Side-chain swaps in a nanobody against a UspA domain-containing protein

The target was a UspA domain-containing protein: MKVLLAIDDSIFSEAAIRMLVAQNQPGKVTVRVLHVVEPLETPYYPDLTPPYPISLNDIRKKRMNAGRELAARAAETVRAAGYKVESAVRLGHVRTTVVDAAIQWHADLIVVGSHGRKGVKRILLGSVSDYVARHAPCSVQIVRVRKR

The starting nanobody was: QVQLVESGGGLVQAGGSLRLSCAVSGRTFSTLTMGWFRQAPGKEREFVAGISWDGGRPYVADSAKGRFTISRDNAKNSVYLQMDSLKPEDTALYYCAAIDGYFSWEPTSPSEYDYWGQGTQVTVSS

Modelled complex:
């Protein structure tokens, strides 16, 4: 069974990791942990000079490295529960990259949190989880944050 | 947008060597996982060699181990395939390919790669 676990650095992703660990089905399940880094918006104010050199390459590399560390930590947690685990960091649109990764890998299940890092709990689902539920090639598990 | 341009192909005698180059533009090269694939006439495109981004480990298909070496030069936004001890069965159109990302596994399937060059022909004569 192939499970794609899509994460960011949010409490919703932490809940998704905890749910997967609690299910404790390591023998026949391969988990692929995916973090997607969004392309840089070019925030530029023409009348401002940055206080230090700005390089899109350096900023992108730093964000990709941070994403790799995030995915690796999540992968360690899932592996410690006995799962076979792989991890990836991709640059792209989060919601489409998650769906495309599931298609390419022939995932049987996508696991996501209900919201992302900037999620608003007043909204039932964040934009990523809503899109994934609508367009996934397979079953989707959307994990909500428990009270407490 | 990523653009990939291969060069260095040609005709070579069996036992000879060639060095393929792939110039990359339009994206941050240092965060790309790079690969080489080849397609002989009448065959499917097959993996040859790959190298992860940011100083990652190179990996090579079994058919090319000990003969081919992949390397990258981030300063020149280029990836190279050094091919030694060439055999007639190495005759193929060689493609450079890229993925925007890092992987804890070794991507060897063409479907895993997002960007492709047009290819450079390698012909190895007996």
């Amino acid at each position: 069974m192939k499970v794609l676990l899509a994460i960011d650095d949010s409490i919703f992703s932490e809940a998704a990791i905890r749910m997967l660990v609690a299910q404790n089905q390591p023998g026949k399940v391969t988990v692929r942990v995916l973090h997607v880094v969004e392309p840089l918006e070019t925030p530029y104010y023409p009348d401002l000079t940055p206080p230090y050199p700005i390089s899109l390459n350096d900023i992108r590399k730093k964000r990709m490295n941070a994403g790799r560390e995030l995915a690796a930590r999540a992968a360690e947690t899932v592996r410690a529960a006995g799962y076979k685990v792989e991890s990836a960091v991709r640059l792209g649109h989060v919601r489409t990259t998650v769906v495309d990764a599931a298609i390419q890998w022939h995932a049987d299940l996508i696991v996501v949190g209900s919201h992302g890092r900037k999620g608003v709990k007043r909204i039932l689902l964040g934009s990523v989880s809503d899109y994934v539920a609508r367009h996934a090639p397979c079953s989707v598990q959307i994990v909500r944050v428990r009270k407490r | 947008q990523v653009q990939l341009v291969e060069s260095g192909g040609g005709l070579v005698q069996a036992g000879g060597s060639l060095r393929l180059s792939c110039a990359v533009s339009g994206r941050t090269f240092s965060t790309l996982t790079m690969g080489w694939f080849r397609q002989a006439p009448g065959k499917e495109r097959e993996f040859v060699a790959g190298i992860s981004w940011d100083g990652g480990r190179p990996y090579v298909a079994d058919s090319a181990k000990g003969r081919f070496t992949i390397s990258r030069d981030n300063a020149k936004n280029s990836v190279y395939l050094q091919m030694d001890s060439l055999k007639p069965e190495d005759t193929a159109l060689y493609y450079c390919a890229a993925i925007d990302g890092y992987f804890s596994w070794e991507p060897t399937s063409p479907s895993e790669y997002d960007y492709w060059g047009q290819g450079t022909q390698v012909t190895v004569s007996s």

Every structure and outcome here was predicted by computer, and none was confirmed by experiment.

The first candidate put isoleucine in place of Trp105 in the nanobody's CDR3 loop (numbering is sequential along each chain), and it was predicted to bind far worse. Tryptophan had rested against the target's Arg32, Glu86, Ser87 and Ala88, whereas isoleucine gave no reliable bound structure. A branched aliphatic group probably could not cover this strand surface as a flat ring did.

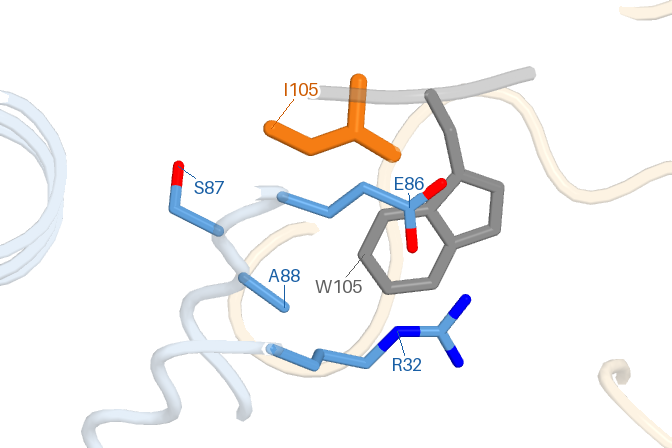
Isoleucine (orange) in place of Trp105 (gray), laid onto the earlier pose, with target Arg32, Glu86, Ser87 and Ala88 in blue. Each close-up shows one of several predicted models, with close polar atoms joined by dashes; the description keeps to bonds found in a majority of the models.

With glutamate in place of Tyr113 in CDR3, computed binding went down sharply. The tyrosine had no lasting contact with the target, yet the variant could not be placed with confidence. The contacts did not explain this loss.

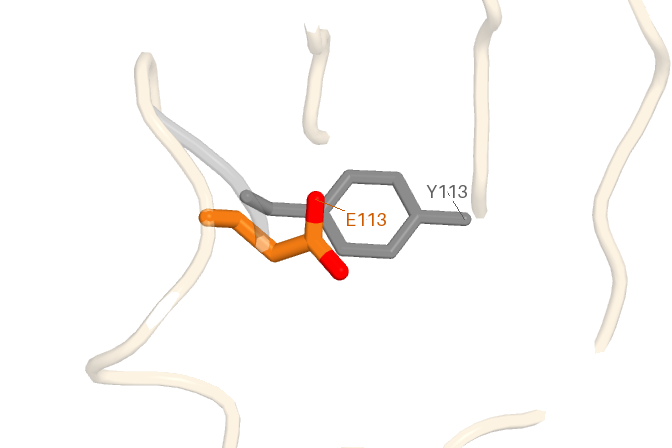
Glutamate in place of Tyr113 on the earlier pose, with no target residue near enough to draw.

Arginine in place of Tyr102 in CDR3 greatly decreased predicted affinity. Tyrosine had lain against target Arg68 and shared a backbone hydrogen bond with target Val89. The variant docked differently, its arginine only grazing target Leu91. Repulsion from Arg68 may have added to the cost of losing the ring.

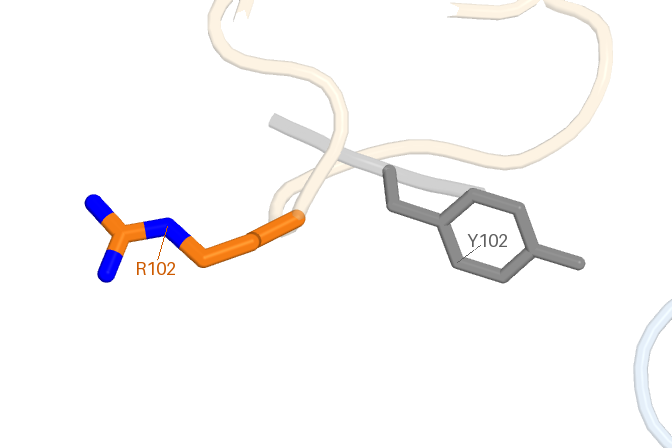
Arginine in place of Tyr102, with the old binder laid onto the new pose and no target residue nearby.

Phenylalanine in place of Trp105 left computed binding about the same. The smaller ring kept only the contact with target Glu86, while the nanobody's Glu112 gained a salt bridge to target Arg32. Set beside isoleucine, this suggested that an aromatic ring was what mattered. The starting design remained the running best.

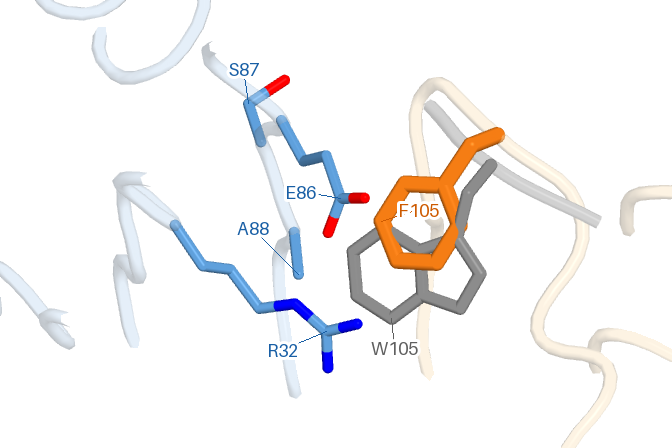
Phenylalanine in place of Trp105, beside target Arg32, Glu86, Ser87 and Ala88.

Next came glutamine in place of Thr28 in CDR1, and predicted affinity held steady. Threonine had hydrogen-bonded to Asn57 on a target helix, while the longer glutamine merely brushed target Asn57, Arg60 and Leu91. That bond appeared dispensable, and the swap was not kept.

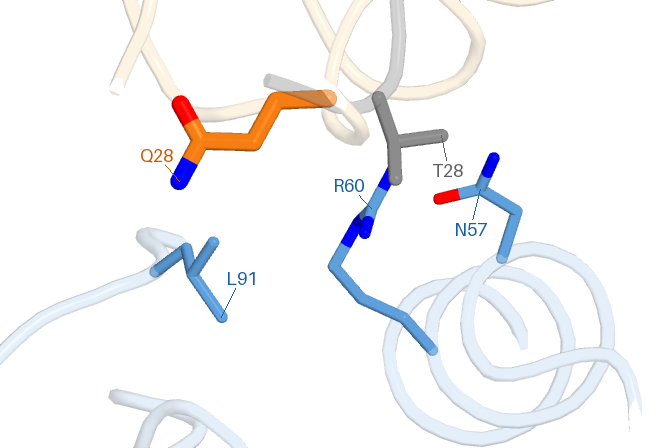
Glutamine in place of Thr28, near target Asn57, Arg60 and Leu91.

A candidate with valine in place of Ile99 and asparagine in place of Asp100, both in CDR3, was predicted to bind better. Valine made less contact with target Arg90 than isoleucine had, and asparagine preserved aspartate's packing and backbone hydrogen bond with target Leu91. Elsewhere, the nanobody's Arg27 backbone and Thr31 gained contacts with target Arg60, and its Trp53 met target Lys61. Less bulk or less charge may have let the neighboring loops settle against the helix, but neither swap was tested alone. This became the running best.

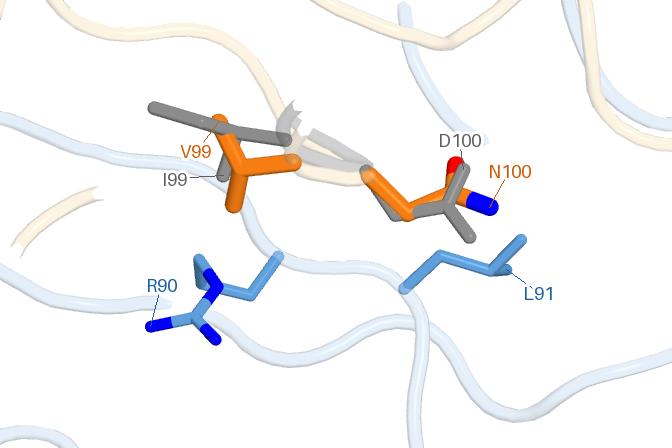
Valine in place of Ile99 and asparagine in place of Asp100, beside target Arg90 and Leu91.

On that background, valine in place of Phe103 in CDR3 sent computed binding far down. The ring had covered target Ala88 and Arg90, but valine found no consistent partner. The pose shifted, costing contacts with target Arg60 and the salt bridge from the nanobody's Asp54 to target Arg68. Phenylalanine likely helped position the whole binder.

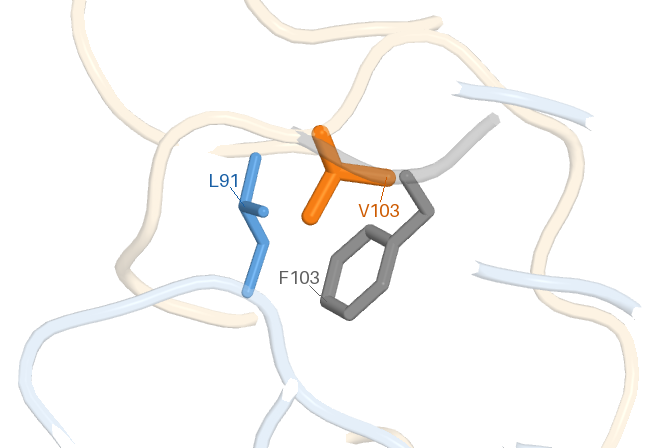
Valine in place of Phe103, with the old binder laid onto the new pose near target Leu91.

Proline in place of Gly101 in CDR3 was predicted to bind much worse. Glycine had sat lightly against target Met64, Val89 and Arg90, and with proline no dependable complex emerged. The residues on either side both bonded to the target's backbone, so proline's rigid ring may have distorted that pairing.

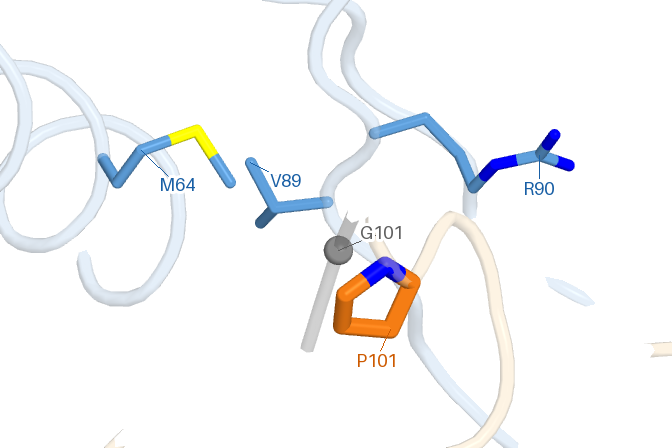
Proline in place of Gly101 on the earlier pose, near target Met64, Val89 and Arg90.

With lysine in place of Ser30 in CDR1 and methionine in place of Tyr102, predicted affinity decreased steeply. Serine had touched target Lys61, and tyrosine had engaged target Arg68 and Val89. The variant's placement was uncertain. Either positive charge beside Lys61 or the missing ring could have been responsible.

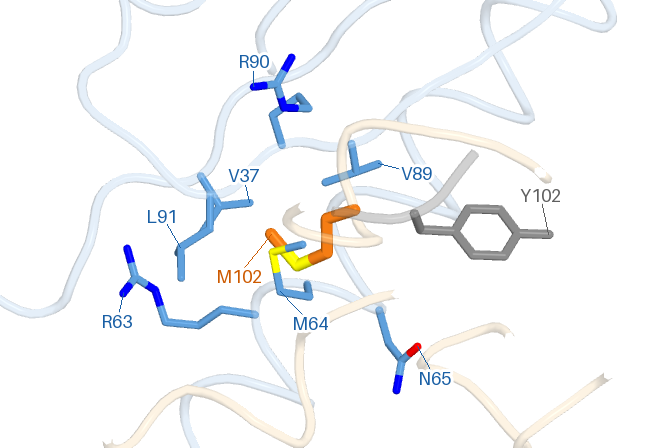
Methionine in place of Tyr102 on the earlier pose, with target residues including Met64, Asn65 and Val89.

Tyrosine in place of Ser104 in CDR3 brought computed binding down heavily. Serine had nestled against target Ser87, bonding to its backbone through both main chain and side chain. Tyrosine yielded no convincing docked structure, probably because it was too bulky and held its hydroxyl too far out.

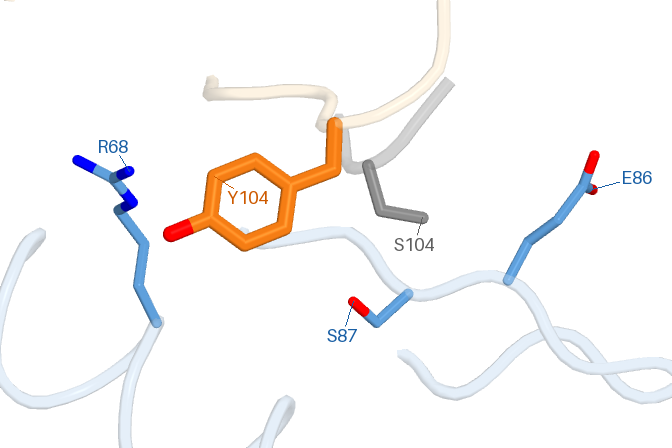
Tyrosine in place of Ser104 on the earlier pose, near target Arg68, Glu86 and Ser87.

The candidate with alanine in place of Thr31 in CDR1 was predicted to bind worse. Threonine had leaned on the target's helical Arg60, Lys61 and Met64. Alanine met target Leu91 instead, and the nanobody's Asn100 lost its backbone bond to that residue. Threonine's extra reach seemed to help seat the loop on the helix.

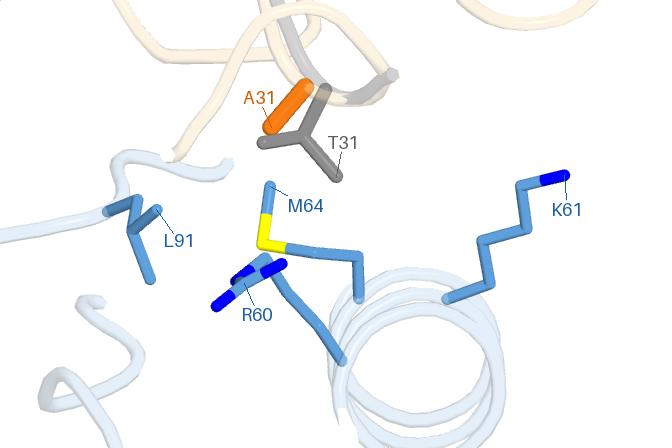
Alanine in place of Thr31, among target Arg60, Lys61, Met64 and Leu91.

Aspartate in place of Ser30 increased predicted affinity. Where serine had simply touched target Lys61, aspartate formed a salt bridge with target Arg60, and the nanobody's Thr31 went from packing against that arginine to hydrogen-bonding with it. A negative charge plausibly suited this basic stretch of helix. The swap joined Val99 and Asn100 in the running best.

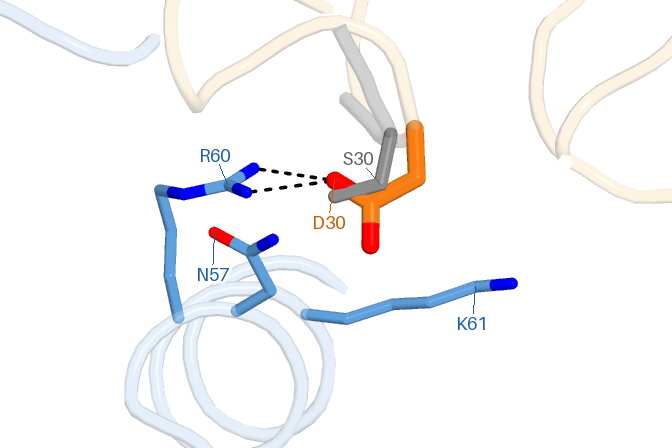
Aspartate in place of Ser30, near target Asn57, Arg60 and Lys61.

With glutamine in place of Arg27 in CDR1, computed binding was essentially unchanged. Both residues bonded to target Arg60 through their own backbone, which may be why the side chain mattered little. New contacts with target Leu91 and Gln104 elsewhere brought no clear benefit, and the running best kept its arginine.

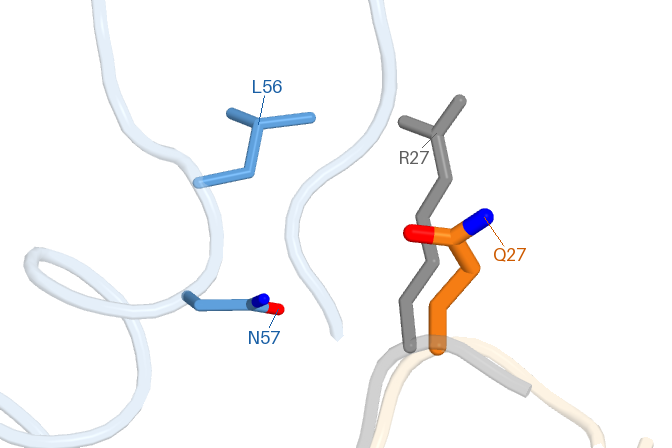
Glutamine in place of Arg27, near target Leu56 and Asn57.

Glutamate in place of Trp53 in CDR2 was predicted to bind worse. Tryptophan had spread across target Lys61, Met64 and Asn65. Glutamate made a salt bridge to target Arg68 instead, while the nanobody's Asp30 and Thr31 lost their polar bonds to target Arg60. The new charge pair apparently did not repay the lost bonds and helix coverage.

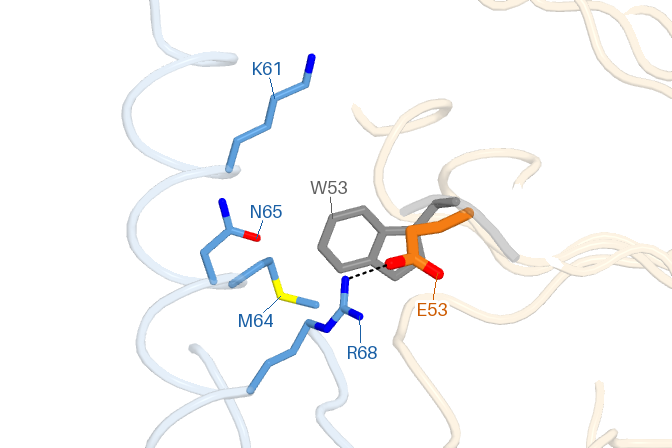
Glutamate in place of Trp53, beside target Lys61, Met64, Asn65 and Arg68.

When glutamate in place of Trp53 was combined with proline in place of Glu106 in CDR3, predicted affinity decreased greatly. Tryptophan's broad face was gone from the helix, and no trustworthy complex was found. Glu106 had made no regular target contact. Since the Trp53 swap alone did less harm, proline probably added to the damage, perhaps by reshaping the loop.

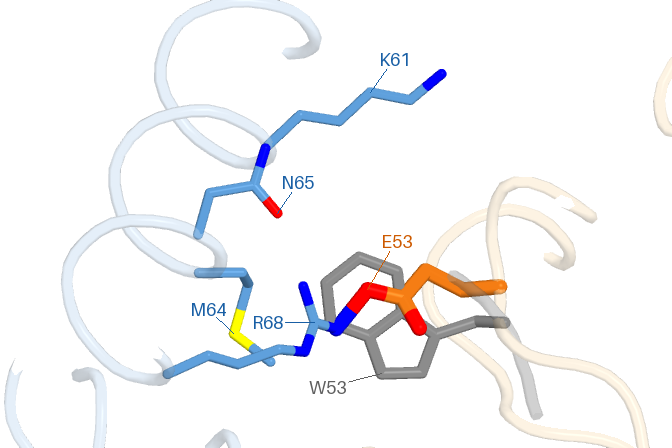
Glutamate in place of Trp53 in the double swap, with target Lys61, Met64, Asn65 and Arg68.

Glycine in place of Trp105 drove computed binding far down. No side chain remained to cover target Arg32, Glu86 and Ala88, and the binding arrangement became uncertain. This again pointed to a need for an aromatic ring.

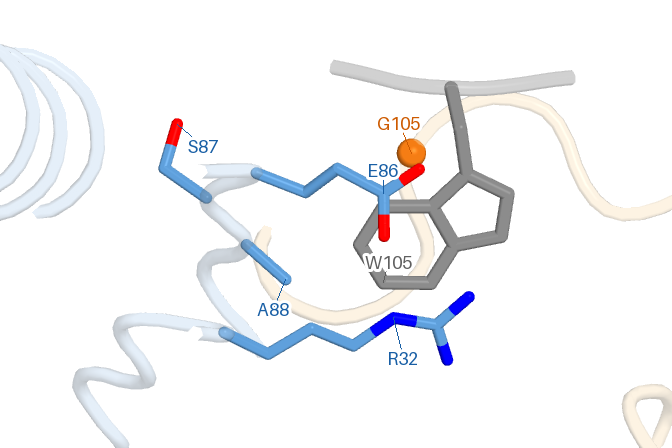
Glycine in place of Trp105 on the earlier pose, beside target Arg32, Glu86, Ser87 and Ala88.

The best design overall carried Asp30, Val99 and Asn100, and was predicted to bind better than the start, with a confidently modelled interface.

Its sequence was: QVQLVESGGGLVQAGGSLRLSCAVSGRTFDTLTMGWFRQAPGKEREFVAGISWDGGRPYVADSAKGRFTISRDNAKNSVYLQMDSLKPEDTALYYCAAVNGYFSWEPTSPSEYDYWGQGTQVTVSS

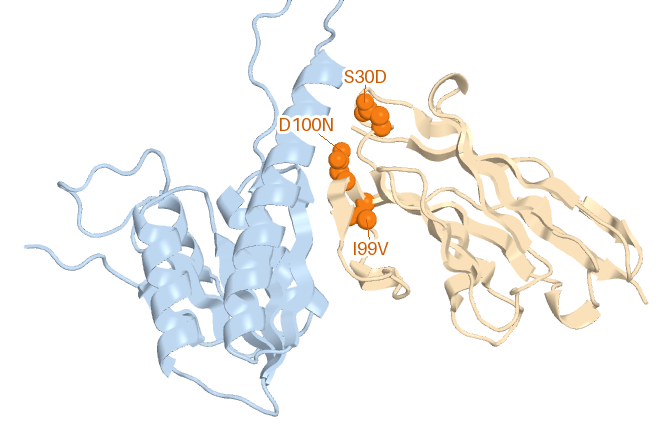
The final complex, with the target pale blue, the nanobody pale orange and the side chains changed from the start as orange spheres.

The predictions favored a CDR3 that ran along the target's strand, with the backbones of Asn100, Tyr102 and Ser104 bonded to target Leu91, Val89 and Ser87. In that loop they preferred aromatic rings at 102, 103 and 105, where the last could be tryptophan or phenylalanine, along with glycine at 101, a small serine at 104, and Val99 with Asn100 as a pair. Against the target's helix, they favored an acid at nanobody position 30, threonine at 31 and a broad ring at 53, while 27 and 28 tolerated glutamine. They argued against removing those rings, adding bulk at 104, putting proline at 101 and probably 106, or exchanging Trp53 or Tyr113 for glutamate.